# One Helical Face, One Side Chain at a Time

A methionine sits in a loop of this target, a greasy and flexible side chain with acidic, basic and nonpolar neighbors on the helices beside it. What should a binder place around it? The target is a response regulator receiver protein from Verrucomicrobiota, and the binder is a nanobody. Response regulators carry signals in bacterial two-component systems.

Every structure and every binding outcome here is computed, not measured, so each is a prediction.

Target sequence: MTETKTNCSHPVKNSGALIYVVDDEPMLLELATVILEPQGHNIKSFRDPEVALQTYAKANPKPAVLITDYAMHTMNGMELIEQFRRIDPNQKILLVSGTVGEDIFQNAPAKPDHFLAKPYQASELIDVVASLLKQQPR

Starting nanobody: QVQLQESGGGLVQAGGSLRLSCAVSGIILSFYIMYWYRQAPGKQRELVAIIFRNGDTAYADSAKGRFTISRDNTKNTVYLQMDNLKPEDTAVYYCNAYRSFRDYWGQGTQVTVSS

Predicted complex (target, then binder):
Amino acid sequence: MTETKTNCSHPVKNSGALIYVVDDEPMLLELATVILEPQGHNIKSFRDPEVALQTYAKANPKPAVLITDYAMHTMNGMELIEQFRRIDPNQKILLVSGTVGEDIFQNAPAKPDHFLAKPYQASELIDVVASLLKQQPR
Amino acid sequence: QVQLQESGGGLVQAGGSLRLSCAVSGIILSFYIMYWYRQAPGKQRELVAIIFRNGDTAYADSAKGRFTISRDNTKNTVYLQMDNLKPEDTAVYYCNAYRSFRDYWGQGTQVTVSS
Repeated sequence: MTETKTNCSHPVKNSGALIYVVDDEPMLLELATVILEPQGHNIKSFRDPEVALQTYAKANPKPAVLITDYAMHTMNGMELIEQFRRIDPNQKILLVSGTVGEDIFQNAPAKPDHFLAKPYQASELIDVVASLLKQQPR
Repeated sequence: QVQLQESGGGLVQAGGSLRLSCAVSGIILSFYIMYWYRQAPGKQRELVAIIFRNGDTAYADSAKGRFTISRDNTKNTVYLQMDNLKPEDTAVYYCNAYRSFRDYWGQGTQVTVSS
């Protein structure tokens, strides 16, 4: 006898953000998806950063968060961050990397809003994304 | 050495059209993402249009439906066709080529739209 719920007042309205995940390793895209979809988020995954950028340029609405790996071919994650911010300076961005630390982006023209070192635990990714979704627009 | 040279700006009445050109030397256009930006007096430079390496295009909301970016790889030239111009389109327009943090800018061409 749980109640019959209507859609107009339930937590579904408070979850579910569109999130882009960009990583040229398919297993890491799947890992992020498996971690974040149970939280109610809508994940759009990209192996190719230029396809992510092309999709982003046309998107309406834009994703609430971009999650990008650093070490990618053709365009690394810092290049992708710069390109997203040339389209929308307010885009919230999480950089994930196992090969570099936060110091590599201290002099970058566009910085991620947060950095997460690999390997990371599921809770770490969930918490960082939740934190980014709560921050005011840039 | 890389050079981007814009041309085709000028004074035009509202509702009119202009075609800007960006002649490029020192790079192969198809390897770069090409952009048009503009900057009005007292405002920040803003994105107008993108043409990606594969030829796909994207536009700022202010440009959609009125402006068309294109390129001609045999002439190594990028174009911006601007139709139904409005006074708000008055700005210096800049061509930009980007690849792997190599970021080349032209000097700009003035577009002035009178009412």

Residues are numbered sequentially along each chain shown, so antibody numbering schemes do not apply. The methionine is Met75. One nearby target helix offers Glu50, Leu53, Gln54, Ala57 and Lys58; another offers Glu79, Glu82, Gln83, Arg86 and Ile87. In the starting model, the binder's Arg53 pairs with target Glu50, its Phe52 covers Leu53, Gln54 and Ala57, and its Asp103 pairs with Arg86. Each mutant below is judged against the current lead, which at first is this starting design.

## Ser100Pro

Residue 100 lies in the binder's CDR3. What does the replacement Ser100Pro do?

Prediction: the mutant is expected to be a stronger binder, and it becomes the current lead. Ser100 only grazes target Glu79, whereas Pro100 packs against target Met75. Nearby, the backbone of binder Phe101 gains a hydrogen bond to Glu79, though Phe101 loses packing on Met78 and Glu82, and Tyr98 loses its hydrogen bond to Glu82. A likely reason is that a nonpolar ring suits Met75 better than a small polar side chain.

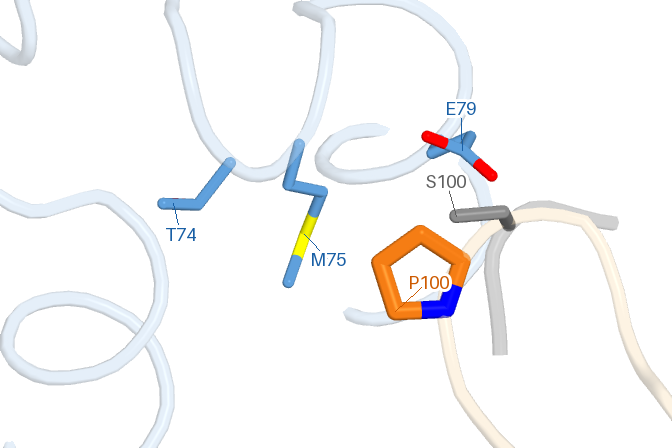
Ser100Pro in close-up, with the old side chain gray, the new one orange, and target residues Thr74, Met75 and Glu79 blue. The close-ups each come from a single predicted structure, whose polar contacts are dashed; a bond that most other predictions lack is treated as absent in the text.

## Arg53Tyr

Arg53 sits in CDR2. Can a tyrosine stand in for it?

Prediction: predicted affinity falls sharply, and the lead is unchanged. Arg53 forms a salt bridge with target Glu50. With Tyr53 the model settles on no reliable pose, so no new contacts can be read. Tyrosine carries no positive charge, and losing the partner for Glu50 probably matters.

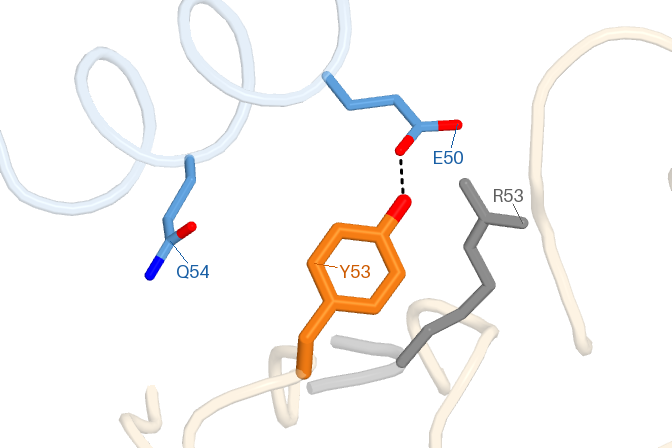
Arg53Tyr in close-up, with target residues Glu50 and Gln54.

## Ala58Leu

Also in CDR2, Ala58 is small and nonpolar. What if it becomes the larger leucine?

Prediction: the mutant is much less likely to bind, by the model, so the lead stays. Ala58 packs on target Ala57, but the Leu58 mutant has no dependable pose. Leucine is just as nonpolar and merely bulkier; the contacts do not explain so large a drop.

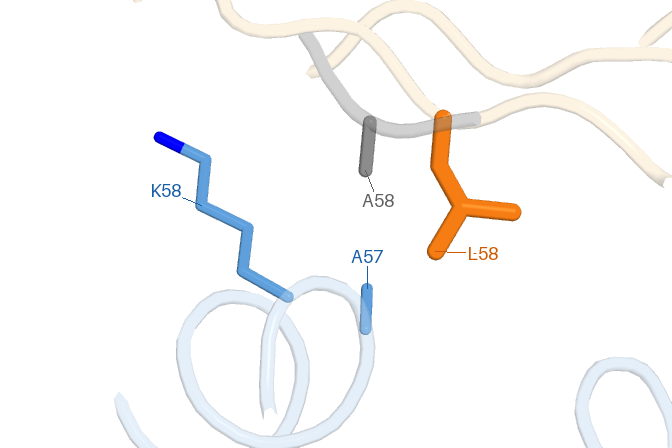
Ala58Leu in close-up, with target residues Ala57 and Lys58.

## Leu29Ser

Residue 29 is in CDR1. What follows from swapping a greasy leucine for a polar serine?

Prediction: the mutant is expected to be a far stronger binder, and it takes over as the current lead. Neither Leu29 nor Ser29 holds a steady contact with the target. The changes lie elsewhere: binder Tyr32 now packs on target Glu50 and Met75, and Tyr35 on Arg86, while Leu47 lets go of Ile87. The benefit therefore looks indirect, and the contacts do not show how serine brings it about.

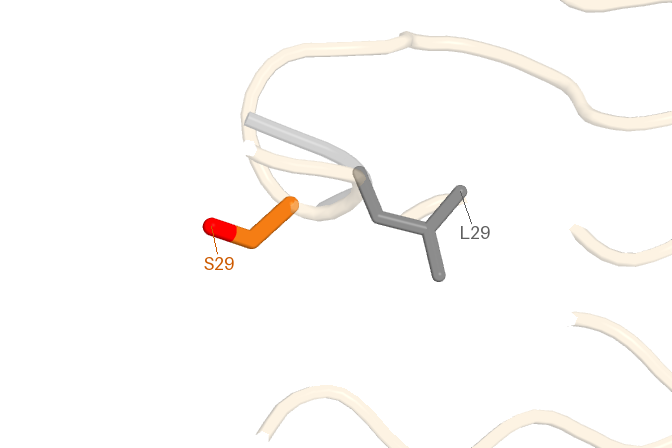
Leu29Ser in close-up, the old binder laid onto the new pose, with no target residue near enough to be drawn.

## Tyr98Asn

Tyr98 belongs to CDR3. Would a short, polar asparagine serve in its place?

Prediction: the mutant is predicted to bind far more weakly and is set aside. Tyr98 packs on target Met75 and Gln83 and hydrogen-bonds to Glu79. Asn98 leaves the model without a trustworthy pose. Asparagine can still hydrogen-bond, but it has no aromatic ring to cover Met75, which is the probable loss.

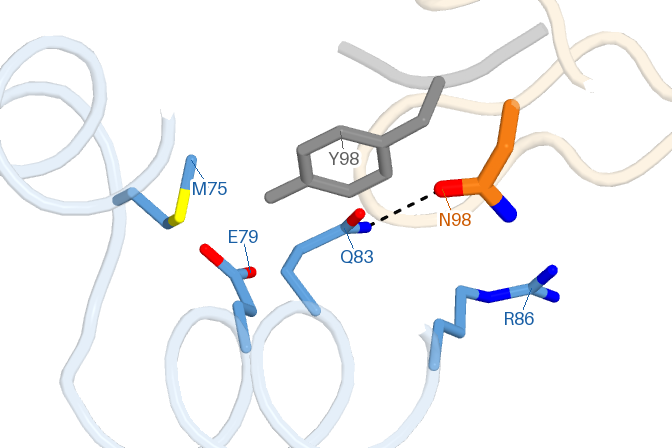
Tyr98Asn in close-up, with target residues Met75, Glu79, Gln83 and Arg86.

## Tyr32Arg

What if Tyr32, in CDR1, becomes a positively charged arginine?

Prediction: a much weaker binder is expected, and the lead carries on as before. Tyr32 packs on target Glu50 and Met75; for Arg32 no firm pose emerges. Glu50 might seem to invite a positive charge, but Arg53 already pairs with it, and Met75 probably gains little from trading a ring for a charge.

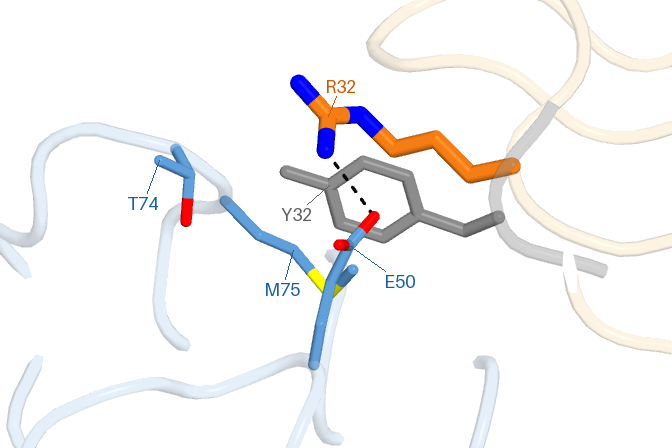
Tyr32Arg in close-up, with target residues Glu50, Thr74 and Met75.

## Tyr98His

Histidine keeps a ring, though a smaller and more polar one. Is that enough at position 98?

Prediction: predicted affinity drops steeply, so the lead keeps its tyrosine. Here the new contacts are visible. Tyr98 packs on target Met75 and Gln83 and hydrogen-bonds to Glu79; His98 packs on Gln83 and Arg86 and hydrogen-bonds to Gln83. Contact with Met75 and Glu79 is gone, and binder Asn54 stops packing on Gln54. The smaller ring probably cannot cover the same ground.

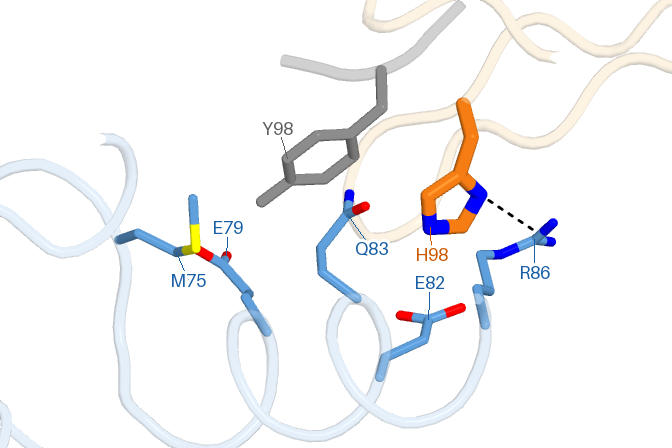
Tyr98His in close-up, with target residues Met75, Glu79, Glu82, Gln83 and Arg86.

## Tyr32Phe with Asn96Arg

Two replacements arrive together: Tyr32Phe in CDR1 removes a hydroxyl, and Asn96Arg in CDR3 adds a positive charge. How does the pair fare?

Prediction: this mutant is far less likely to bind, by the model, and is not kept. Tyr32 packs on target Glu50 and Met75, and Asn96 hydrogen-bonds to Arg86. Neither new residue has a reliable pose. Arg96 would bring like charge toward target Arg86, a plausible problem, but the two effects cannot be separated.

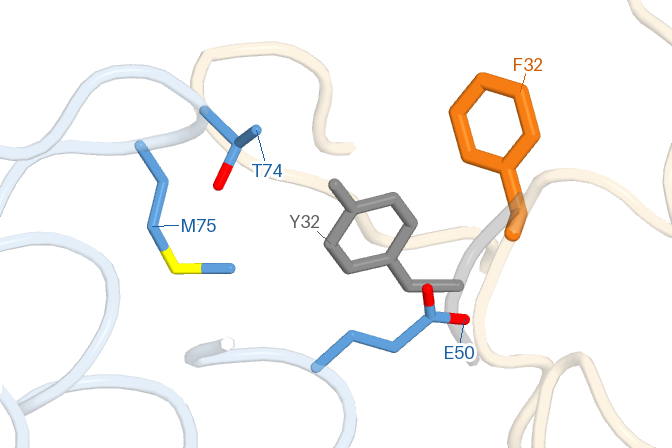
Tyr32Phe in close-up, laid onto the earlier design's pose, with target residues Glu50, Thr74 and Met75.

## Tyr35Glu with Phe101Arg

Now Tyr35Glu in CDR1 and Phe101Arg in CDR3 put charges where aromatic rings were. Do they help?

Prediction: the pair is expected to make a far weaker binder, and the lead holds. Tyr35 hydrogen-bonds to target Gln83 and packs on Arg86, contacts that Glu35 reduces to a graze. Arg101 keeps the backbone hydrogen bond to Glu79 but loses Phe101's packing there. Binder Leu47 gains Ile87, while Asn54 releases Gln54 and Asp56 stops packing on Lys58. Lost aromatic surface is a likely cause, though neither replacement can be blamed alone.

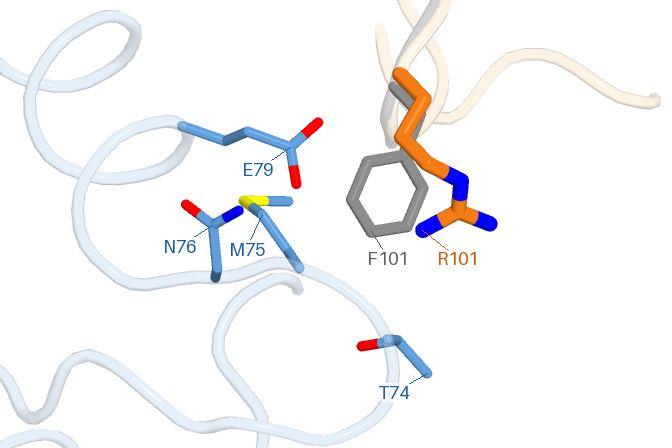
Phe101Arg in close-up, with target residues Thr74, Met75, Asn76 and Glu79.

## Pro100Gly

What remains if Pro100 is cut back to glycine?

Prediction: the mutant is predicted to bind far more weakly, and proline stays in the lead. Pro100 packs on target Thr74 and Met75; Gly100 merely brushes Glu79. Some contacts appear: Tyr32 and Tyr37 hydrogen-bond to the backbones of Thr74 and Arg86, and Ile33 packs on Leu53. Others vanish: Asn54 packing on Gln54, Asp56 packing on Lys58, and Phe101's backbone hydrogen bond to Glu79. Glycine has no side chain to cover Met75, which probably costs more than the new contacts return.

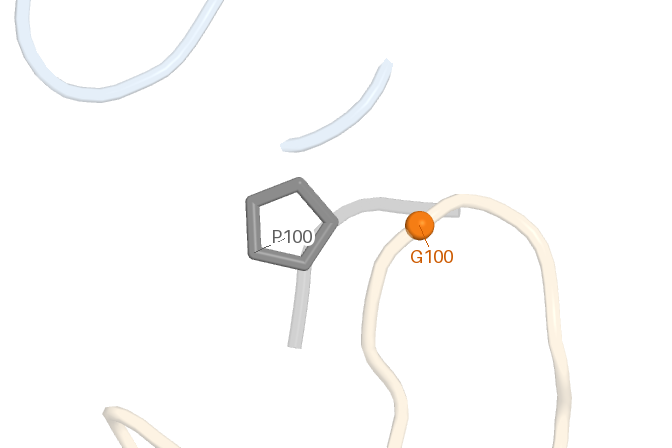
Pro100Gly in close-up, the old binder laid onto the new pose, with no target residue near enough to be drawn.

## Arg53Ile

Could a purely nonpolar side chain work at position 53 in CDR2?

Prediction: predicted affinity falls a long way, and Arg53 remains. The salt bridge to target Glu50 has no replacement, since isoleucine is uncharged, and the model offers no convincing pose. Losing that charge pair is the likeliest reason.

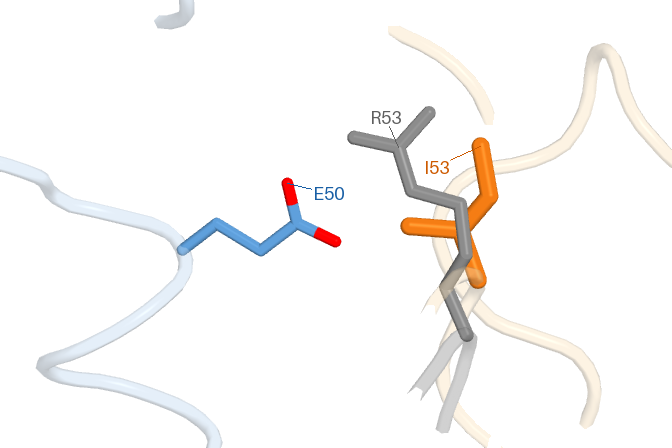
Arg53Ile in close-up, with target residue Glu50.

## Tyr32Trp with Phe101His

Another pair: Tyr32Trp enlarges a ring in CDR1, and Phe101His puts a more polar ring in CDR3. What is the result?

Prediction: the mutant is more likely to bind, by the model, and becomes the current lead. Tyr32 packs on target Glu50 and Met75; Trp32 keeps both and adds Pro49 and Leu53. His101 retains the backbone hydrogen bond to Glu79 and adds one from its side chain, in place of Phe101's packing. Tyr98 also packs on Glu79 now, while Pro100 loses Thr74. Tryptophan's larger ring plausibly covers more nonpolar surface, but the credit is shared.

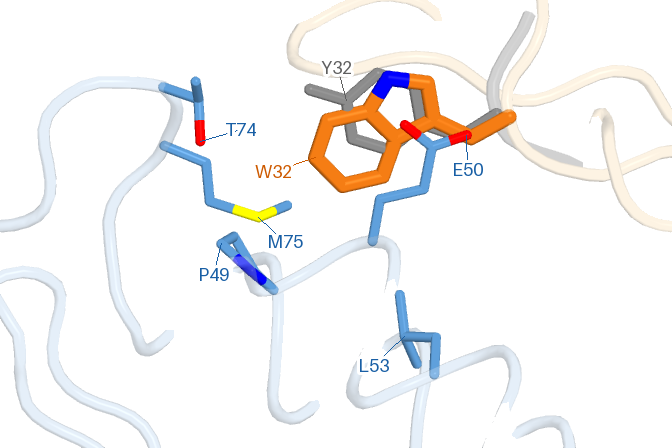
Tyr32Trp in close-up, with target residues Pro49, Glu50, Leu53, Thr74 and Met75.

## Tyr98Lys

Target Glu79 is acidic. Does a lysine at position 98 exploit it?

Prediction: a far weaker binder is expected, and the lead is untouched. Tyr98 packs on target Met75, Glu79 and Gln83 and hydrogen-bonds to Glu79. Lys98 yields no pose worth trusting. A positive charge could in principle attract Glu79, but it probably does not make up for the missing ring.

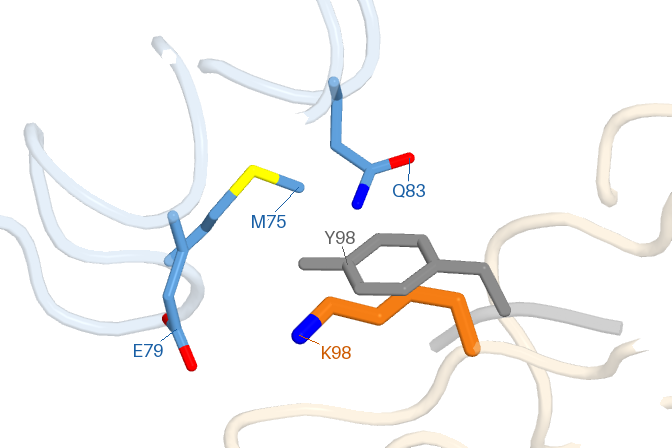
Tyr98Lys in close-up, with target residues Met75, Glu79 and Gln83.

## Pro100Glu with His101Asn

Two neighbors in CDR3 change at once, Pro100Glu and His101Asn. What becomes of the loop's hold?

Prediction: the mutant is much less likely to bind, by the model, and is dropped. Pro100 packs on target Met75, whereas Glu100 only skims Glu79. His101's two hydrogen bonds to Glu79 disappear, and Asn101 has no steady contact. Ile33 gains Leu53 and Gln83, but Trp32 loses Pro49 and Leu53, and Asn54 loses its packing on Gln54. Negative Glu100 near negative Glu79 is probably unfavorable, though the replacements are not separated.

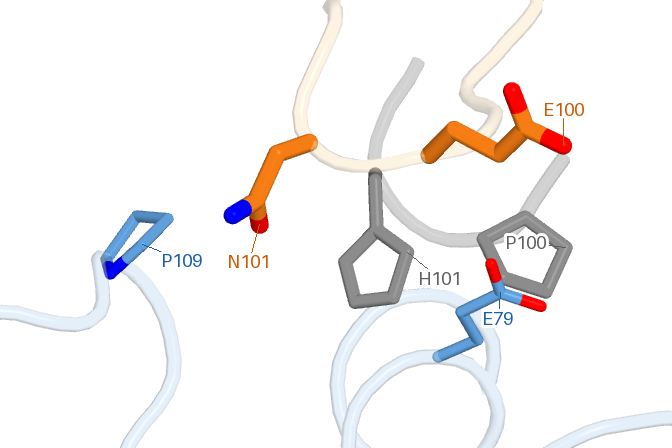
Pro100Glu and His101Asn in close-up, the old binder laid onto the new pose, with target residues Glu79 and Pro109.

## Tyr98Gln

Glutamine is longer than asparagine and still uncharged. Does the extra length rescue position 98?

Prediction: predicted affinity again falls heavily, and Tyr98 stays. Its contacts with target Met75, Glu79 and Gln83 have no readable successor, because the model finds no secure pose. Length and polarity apparently do not substitute for the aromatic ring.

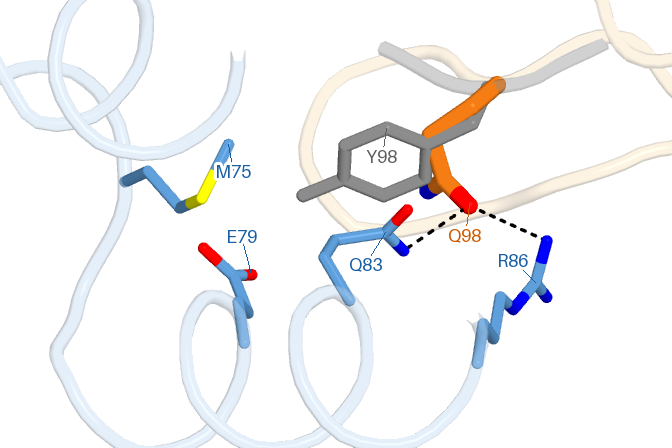
Tyr98Gln in close-up, with target residues Met75, Glu79, Gln83 and Arg86.

## Phe52Gly

What if the CDR2 ring of Phe52 is removed altogether?

Prediction: the mutant is expected to be a far weaker binder, so the lead keeps Phe52. That ring packs on target Leu53, Gln54 and Ala57; Gly52 barely reaches Gln54. Ile33 and Tyr98 pick up Leu53, and Ile50 picks up Ala57, but Trp32 loses Leu53 and Tyr35 loses Arg86. The neighbors probably cannot fill the nonpolar gap.

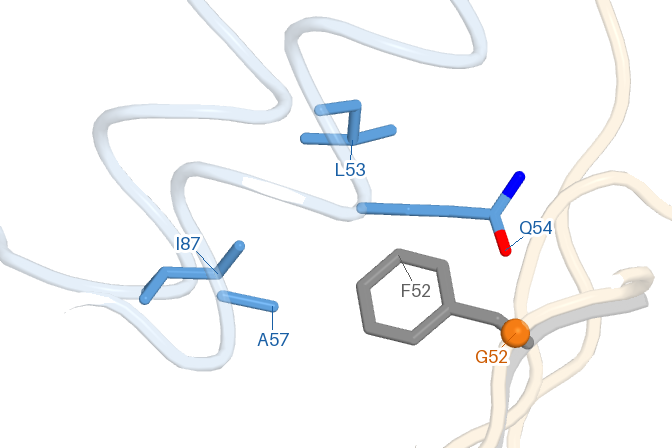
Phe52Gly in close-up, with target residues Leu53, Gln54, Ala57 and Ile87.

## Ala58Ile

Position 58 returns, this time with isoleucine, an isomer of leucine. Does the branching matter?

Prediction: the mutant is predicted to bind more tightly and becomes the current lead. Ala58 now only touches the edge of target Ala57, while Ile58 packs on it. Phe52 also gains Ile87, though Asn54 loses its hydrogen bond to Gln54. Since leucine has the same size and greasiness, side-chain shape is the likelier difference.

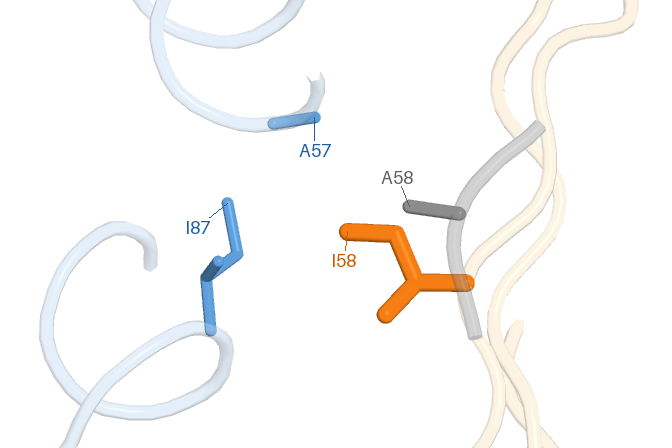
Ala58Ile in close-up, with target residues Ala57 and Ile87.

## Tyr98Lys, with Ile58 in place

The same lysine is tried in the newer lead. Does the changed background alter the answer?

Prediction: no, the mutant is again predicted to bind far more weakly, and the lead stands. Tyr98 still packs on target Met75, Glu79 and Gln83 and hydrogen-bonds to Glu79, and Lys98 again lacks a credible pose. The need for a ring probably persists.

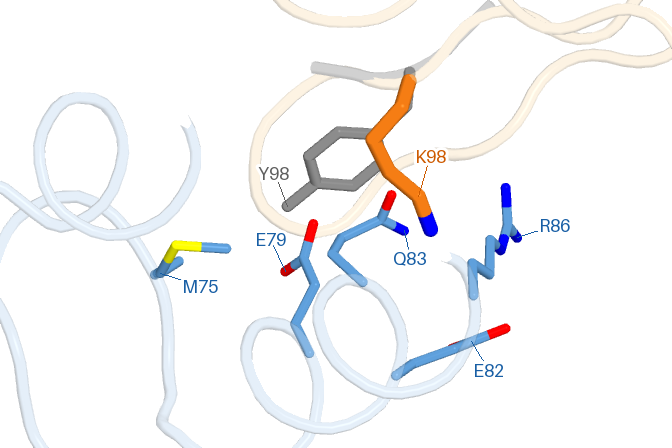
Tyr98Lys in close-up, laid onto the earlier design's pose, with target residues Met75, Glu79, Glu82, Gln83 and Arg86.

## The final design

The overall best is the Ala58Ile mutant, which also carries Ser100Pro, Leu29Ser, Tyr32Trp and Phe101His. It is expected to be a far stronger binder than the starting design.

Final nanobody: QVQLQESGGGLVQAGGSLRLSCAVSGIISSFWIMYWYRQAPGKQRELVAIIFRNGDTIYADSAKGRFTISRDNTKNTVYLQMDNLKPEDTAVYYCNAYRPHRDYWGQGTQVTVSS

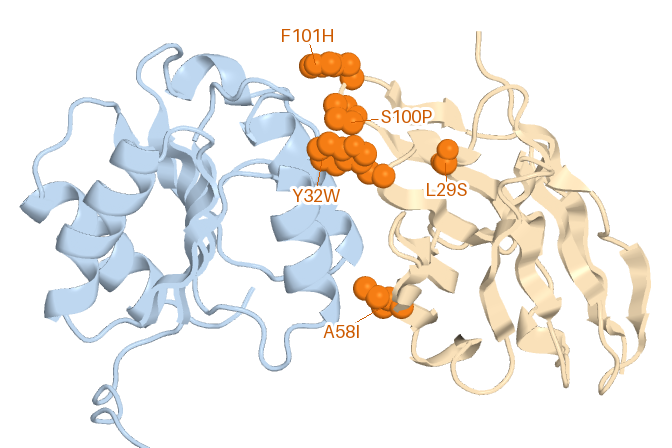
The whole final complex, target pale blue and binder pale orange, with side chains that differ from the start shown as orange spheres.

## What this target wants from a binder

Around target Met75, the predictions favor nonpolar and aromatic cover. Position 98 wants tyrosine: asparagine, glutamine, histidine and lysine all fare far worse. Position 100 favors proline over serine and glycine; glutamate also fails there, but only alongside another change. Position 32 favors a broad ring, with tryptophan the best seen, though its gain is shared with His101, whose hydrogen bonds suit Glu79.

Along the other helix, position 53 needs a positive charge for target Glu50, since tyrosine and isoleucine both fail. Position 52 needs a large nonpolar ring over Leu53 and Ala57. Position 58 accepts isoleucine but not leucine, so bulk should be added there with care. Tyr35 appears useful beside Gln83 and Arg86, although it was changed only in a pair. Ile50, Asn54, Asp56 and Asp103 also make contacts in the final model, but were never tested by replacement.

What do the predictions advise against? Stripping away side chains that cover nonpolar surface, and trusting a charge to replace an aromatic ring. Leu29Ser adds a last lesson: a residue without steady target contact can still matter greatly to the predicted outcome.